Designing a minibinder for ribosomal protein bS20c

The target is small ribosomal subunit protein bS20c from Bacillariophyta.

Target sequence: MANSKSAVKRIRINKRNRLQNRFYKSSVKTLSKMFLKRLDEYKISQNPNDKFKAQILLSTLYSLIDKACKKNVFPKNQAARKKSQLALKLKNT

Starting minibinder sequence: ETIPDKAFKLLDLMEDEEAEQKAIDGIKAMVVAFDGSDDEILLFYIGELADRVKSKKVKKALKKAAKKIKKRSQ

In silico complex, binder last:
């Protein structure tokens, strides 16, 4: 009986971890695409408002990647690399 | 208090069958919590939640929320 409760708890935790991993990975992928699209729009328009919108997305991405790292979705090195790559793209635009 | 954070809290709430009304209330609150500047991000997360939810009532609420956001972005 104690082993049965422990097994159920482990199954519930594993399901939640899989949902969390998919959620954060999907979020980083999609928000990264949206960020790059806004940068492309800024390259064409040269409107500072478009750059500001890209900066908002970058700020959201930083927070999201940091939280995903805290939740063990990404290794620290992968999270740092992704943040650096995104920041560099904004800097070079 | 970012959009992804609120969306994950709703995802977690949706796993509890006894929290159906709380999930519906949370969806409505999420729509009004953001002023429209990032509605593209908000629409993405509403779609992700709708794809995962088991409750037909909660899915209907998510679809209604998506329609509200699309209307205010146009």
């Amino acid at each position: 009986m104690a082993n049965s409760k422990s097994a159920v708890k482990r199954i519930r935790i594993n399901k939640r971890n899989r949902l969390q991993n998919r959620f954060y990975k999907s979020s980083v992928k999609t928000l990264s695409k949206m960020f790059l699209k806004r940068l492309d729009e800024y390259k064409i328009s040269q409107n500072p408002n478009d750059k500001f919108k890209a900066q908002i997305l970058l700020s959201t991405l930083y927070s999201l990647i940091d939280k995903a790292c805290k939740k063990n979705v990404f290794p620290k090195n992968q999270a740092a690399r992704k943040k650096s790559q995104l920041a560099l793209k904004l800097k070079n635009t | 208090e970012t959009i992804p954070d609120k969306a994950f809290k709703l995802l977690d709430l949706m796993e509890d069958e006894e929290a159906e009304q709380k999930a519906i209330d949370g969806i409505k609150a999420m729509v009004v919590a953001f002023d429209g500047s990032d509605d593209e991000i908000l629409l993405f997360y509403i779609g992700e939640l709708a794809d995962r939810v088991k409750s037909k009532k909660v899915k209907k609420a998510l679809k209604k929320a998506a329609k509200k956001i699309k209307k205010r972005s146009q």

All structures and outcomes here are computed predictions, and none is an experimental measurement.

Does P4V, in the binder's first helix, favour or disfavour binding to the target? It is predicted to favour binding strongly over the starting design, and the change is kept. Pro4 rests against target Thr60 and Leu64, whereas Val4 only grazes these and Leu31, so its own contacts do not explain the gain. Replacing proline may let the helix settle differently. Elsewhere, binder Asp38 gains a salt bridge to target Arg38, and binder Glu40 switches from that arginine to target Lys37.

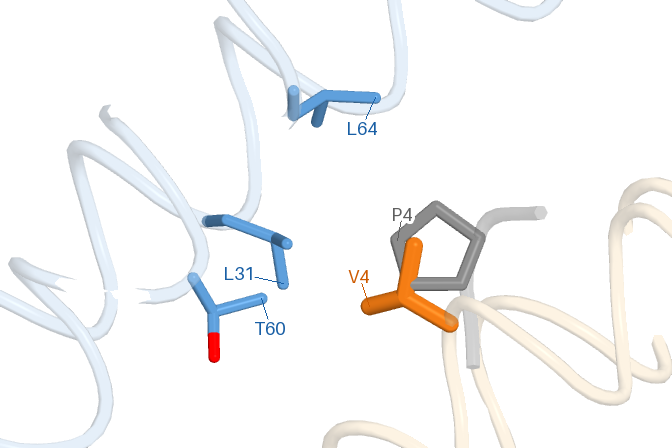
P4V, with the old side chain in gray, the new one in orange, and target Leu31, Thr60 and Leu64 in blue. Dashes in these pictures mark polar contacts in a single prediction; only those that persist from model to model count as bonds in the text.

Is the design with R52F, in the third helix, a stronger or weaker binder than the best design so far? It is predicted to be stronger, and the change is carried forward. Arg52 touches target Phe23 but sits near the like charge of target Arg22. Phe52 lies against Leu19, Arg22 and Phe23, probably trading repulsion for nonpolar contact.

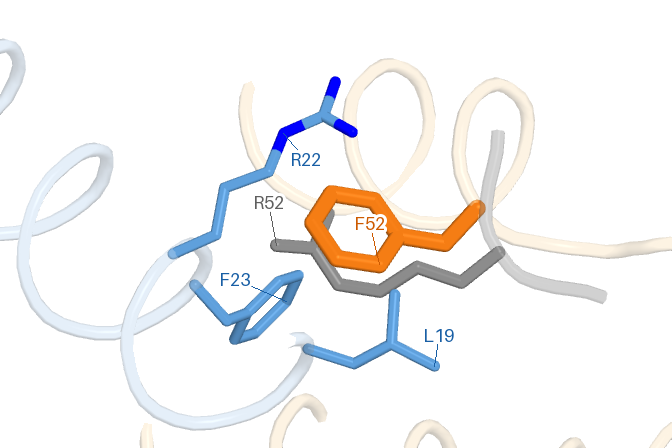
R52F beside target Leu19, Arg22 and Phe23.

What is the verdict on F8M, in the first helix? It is predicted to be detrimental, so Phe8 stays. The ring contacts target Phe23, Tyr24 and Leu64, while methionine keeps the aromatic partners and exchanges Leu64 for Gln20. A flexible chain may fill this space less well than a flat ring.

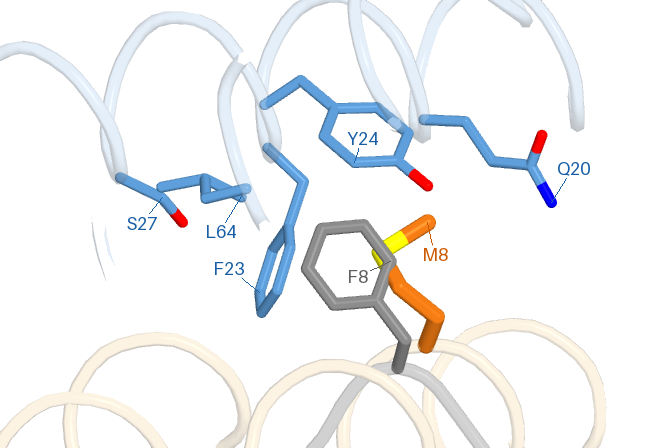
F8M among target Gln20, Phe23, Tyr24 and Leu64.

If I41Y is introduced in the third helix, does binding go down? Yes, predicted binding drops sharply. Ile41 sits against target Leu31, but with tyrosine the binder cannot be placed reliably on the target. The larger, polar-tipped ring may not fit, though there are no dependable contacts to confirm this.

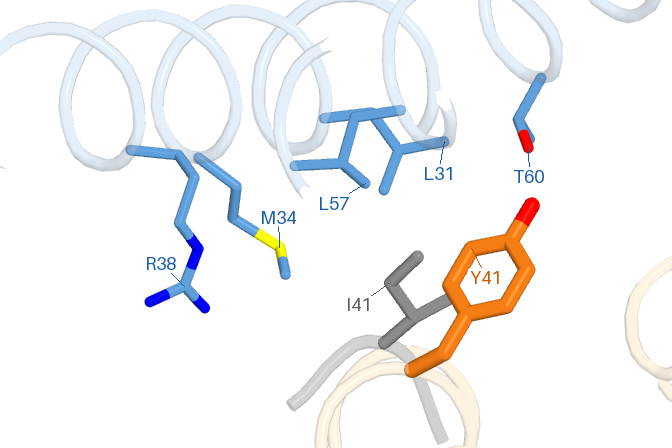
I41Y with target Leu31, Met34, Arg38, Leu57 and Thr60.

What outcome is expected from F44L, in the third helix? Binding is likely to be much impaired relative to the best design so far. Phe44 covers target Ser27, Thr30 and Met34. Leucine touches Thr30, Leu31 and Met34, while binder Ile41 loses its contact with Leu31. This suggests that the ring's shape matters as well as its hydrophobicity.

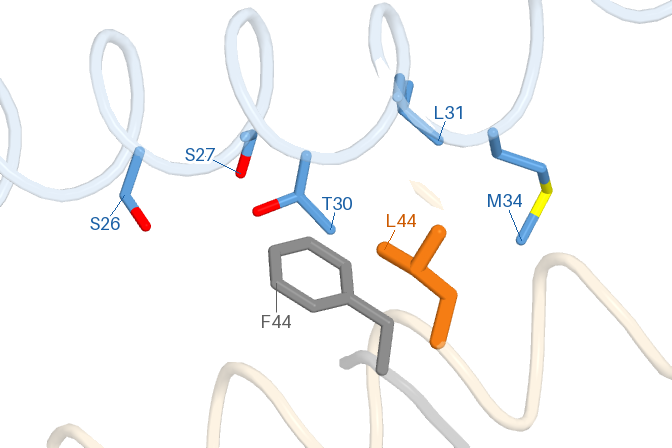
F44L with target Ser27, Thr30, Leu31 and Met34.

Does L49K, in the third helix, favour or disfavour binding? It is predicted to disfavour binding heavily. Leu49 leans on target Phe23, and the lysine design has no trustworthy bound arrangement. A plausible reason is the cost of putting a charge into a nonpolar contact.

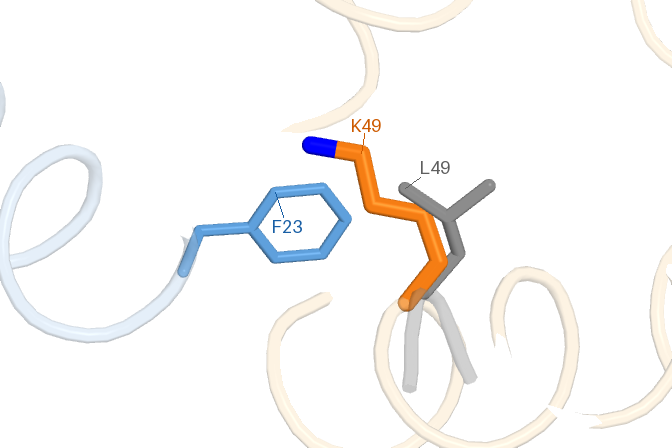
L49K near target Phe23, with the variant laid onto the earlier design's pose.

Does F52W make a stronger or weaker binder than the best design so far? The prediction is a weaker one, so Phe52 remains. Tryptophan still reaches target Leu19 and Arg22 but loses Phe23, as does binder Ala7. The bulkier ring may sit less comfortably at this end of the third helix.

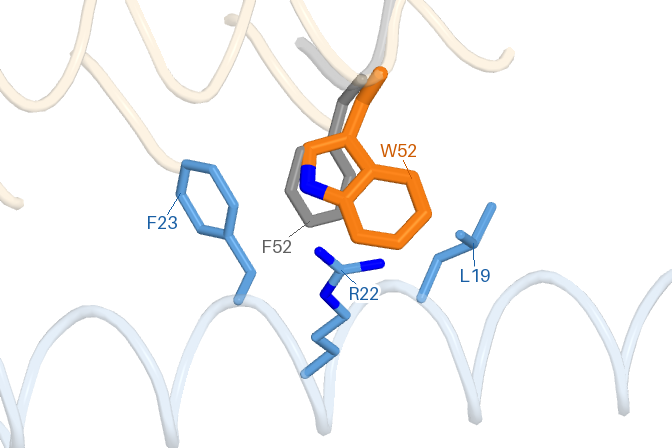
F52W beside target Leu19, Arg22 and Phe23.

What is the verdict on E40A, early in the third helix? It is computed to be detrimental. Glu40 lies along target Met34 and forms a salt bridge with target Arg38, a pairing that returns in the R52F design. Alanine only brushes Met34, so the loss probably reflects both the missing charge and the shorter reach.

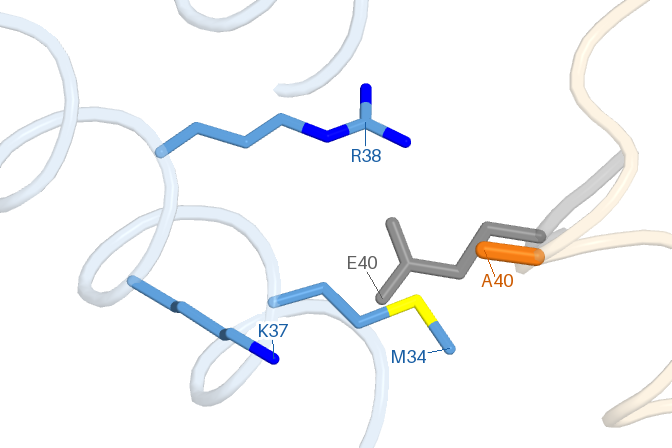
E40A with target Met34, Lys37 and Arg38.

If Y45K is introduced in the third helix, does binding go down? Yes, it is predicted to fall steeply. Tyr45 presses against target Phe23 and Ser27 and hydrogen bonds to the serine. With lysine, the binder's placement becomes uncertain, possibly because a charged, flexible chain cannot replace a ring that offers both a broad surface and a hydroxyl.

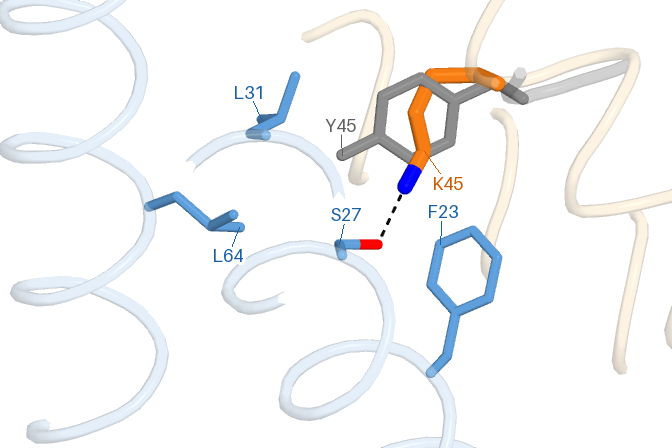
Y45K with target Phe23, Ser27, Leu31 and Leu64.

What outcome is expected from F8I? Binding is likely to be greatly impaired. Phe8 nestles among target Phe23, Tyr24 and Leu64, whereas the isoleucine design yields no reliable complex. Together with F8M, this suggests that the first helix needs a ring here, and that a short, branched side chain is the poorer substitute.

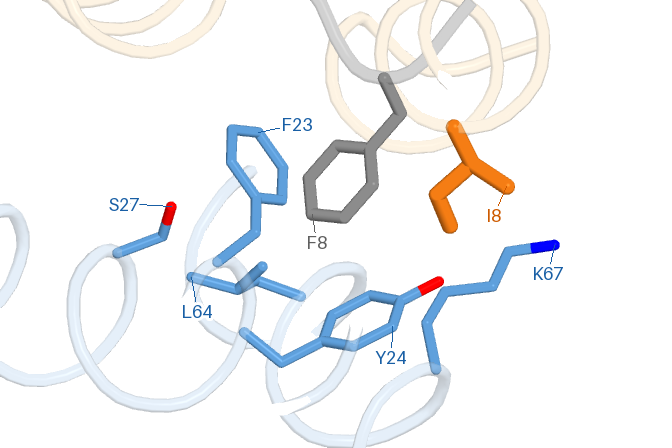
F8I among target Phe23, Tyr24, Ser27 and Leu64.

Does A7M, in the first helix, favour or disfavour binding? It strongly disfavours predicted binding. Both side chains touch target Phe23, but with methionine, binder Phe8 loses target Leu64 and binder Asp38 loses its salt bridge to target Arg38. Although binder Phe44 picks up target Ser26, the added bulk may push the interface out of its preferred fit.

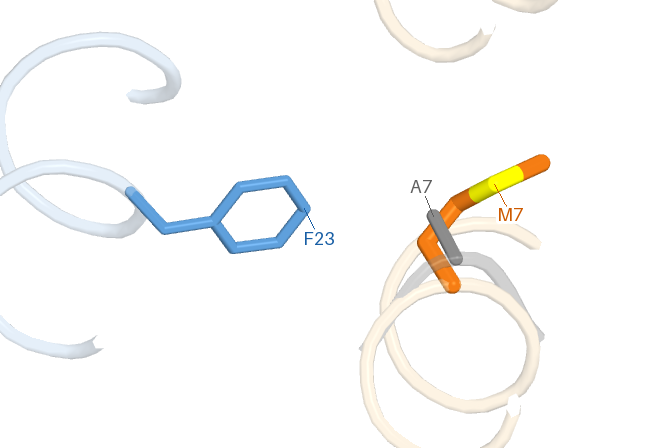
A7M next to target Phe23.

Is the E40R design a stronger or weaker binder than the best design so far? It is predicted to be far weaker. The glutamate's salt bridge disappears, and arginine only skims target Met34 and Arg38. The first helix is affected too, with binder Ala7 and Phe8 losing target Phe23, and Phe8 exchanging target Leu64 for Lys71. The penalty exceeds that of E40A, consistent with repulsion from target Lys37 and Arg38.

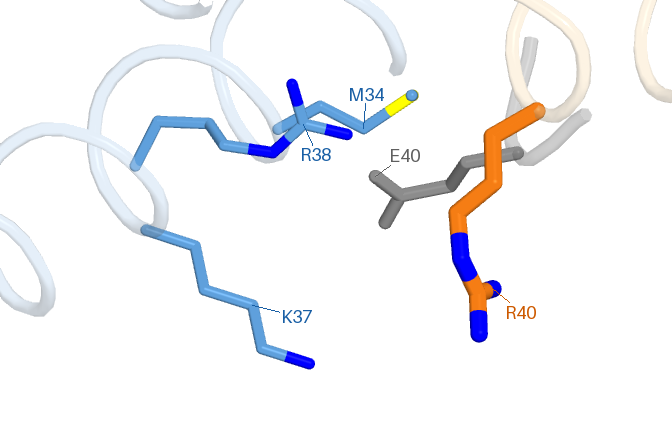
E40R with target Met34, Lys37 and Arg38.

What is the verdict on D5Y, in the first helix? It is predicted to be detrimental. Asp5 forms a salt bridge with target Lys67, while tyrosine finds no lasting partner. Binder Leu11 and Asp12 also lose their contacts with target Gln20. The missing charge pair is a likely contributor.

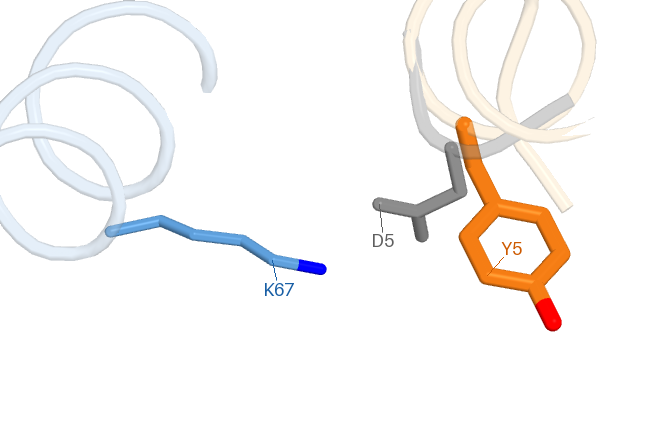
D5Y near target Lys67.

If L11F is introduced in the first helix, does binding go down? No, predicted binding goes up, and the change is kept. Leu11 touches target Gln20 and Phe23, and phenylalanine holds these while extending to Leu19. Fuller coverage of this patch may explain the gain, perhaps helped by shifts elsewhere, including a new salt bridge from binder Glu15 to target Arg16. The improvement comes even though binder Ala7 loses target Phe23 and binder Asp12 loses its hydrogen bond to target Gln20.

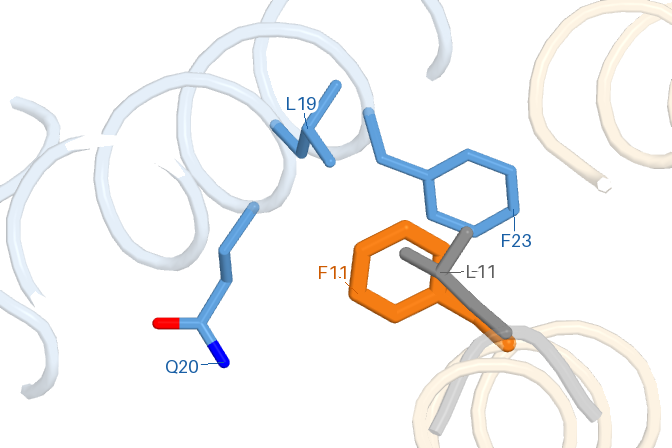
L11F beside target Leu19, Gln20 and Phe23.

What outcome is expected from E15Y, further along the first helix? Binding is likely comparable to that of the best design so far, and the change is not kept. Tyrosine stays against target Arg16 but gives up the glutamate's salt bridge, while adding contact with target Leu19 and a hydrogen bond to the backbone of target Arg12. The gains and the loss appear to cancel.

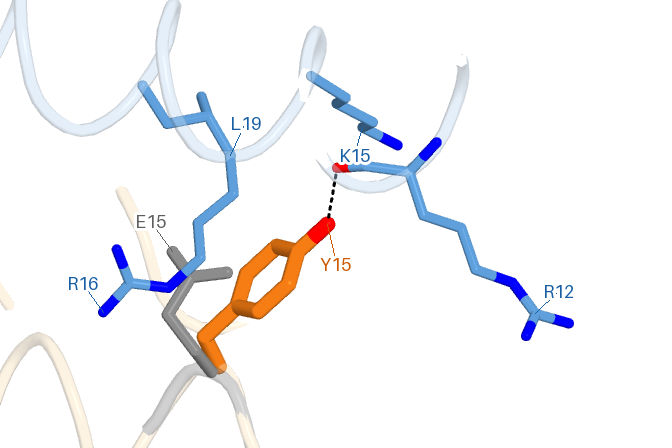
E15Y with target Arg12, Lys15, Arg16 and Leu19.

Does D51W, in the third helix, favour or disfavour binding? It is predicted to do neither, so Asp51 stays. Aspartate hardly reaches target Arg22, whereas tryptophan rests against it. However, the salt bridge between binder Glu15 and target Arg16 is lost, which may offset the new contact.

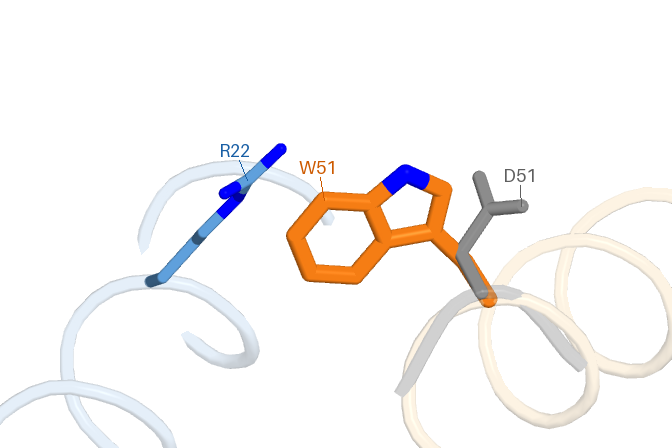
D51W next to target Arg22.

The best design overall carries P4V, R52F and L11F, and is predicted to bind far better than the starting design, with a confidently modelled interface.

Final sequence: ETIVDKAFKLFDLMEDEEAEQKAIDGIKAMVVAFDGSDDEILLFYIGELADFVKSKKVKKALKKAAKKIKKRSQ

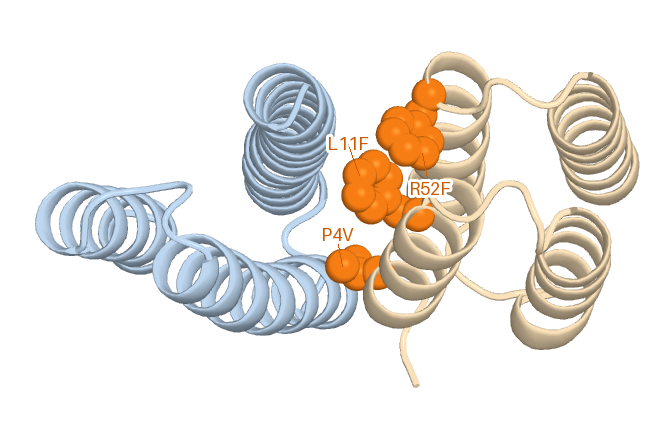
The whole final complex, with the target in pale blue, the binder in pale orange and the side chains changed by P4V, L11F and R52F as orange spheres.

The predictions favour a binder whose first and third helices present a largely aromatic face to target Phe23 and its neighbours. On the binder, that means phenylalanine at positions 8, 11, 44 and 52, and tyrosine at 45 to hydrogen bond with target Ser27. Smaller nonpolar side chains complete the face: valine in preference to proline at 4, alanine at 7, isoleucine at 41 and leucine at 49.

Around this core, the predictions favour acidic residues facing the target's basic ones. Binder Asp5 pairs with target Lys67, and binder Glu40 with target Lys37 and Arg38, joined at the arginine by binder Asp38. Binder positions 15 and 51 accept the aromatic replacements tried, without benefit. The changes to avoid on the binder are positive charge at 40, 45, 49 or 52, loss of the acid at 5 or 40, loss of the ring at 8 or 44, and extra bulk at 7 or 41 or beyond phenylalanine at 52.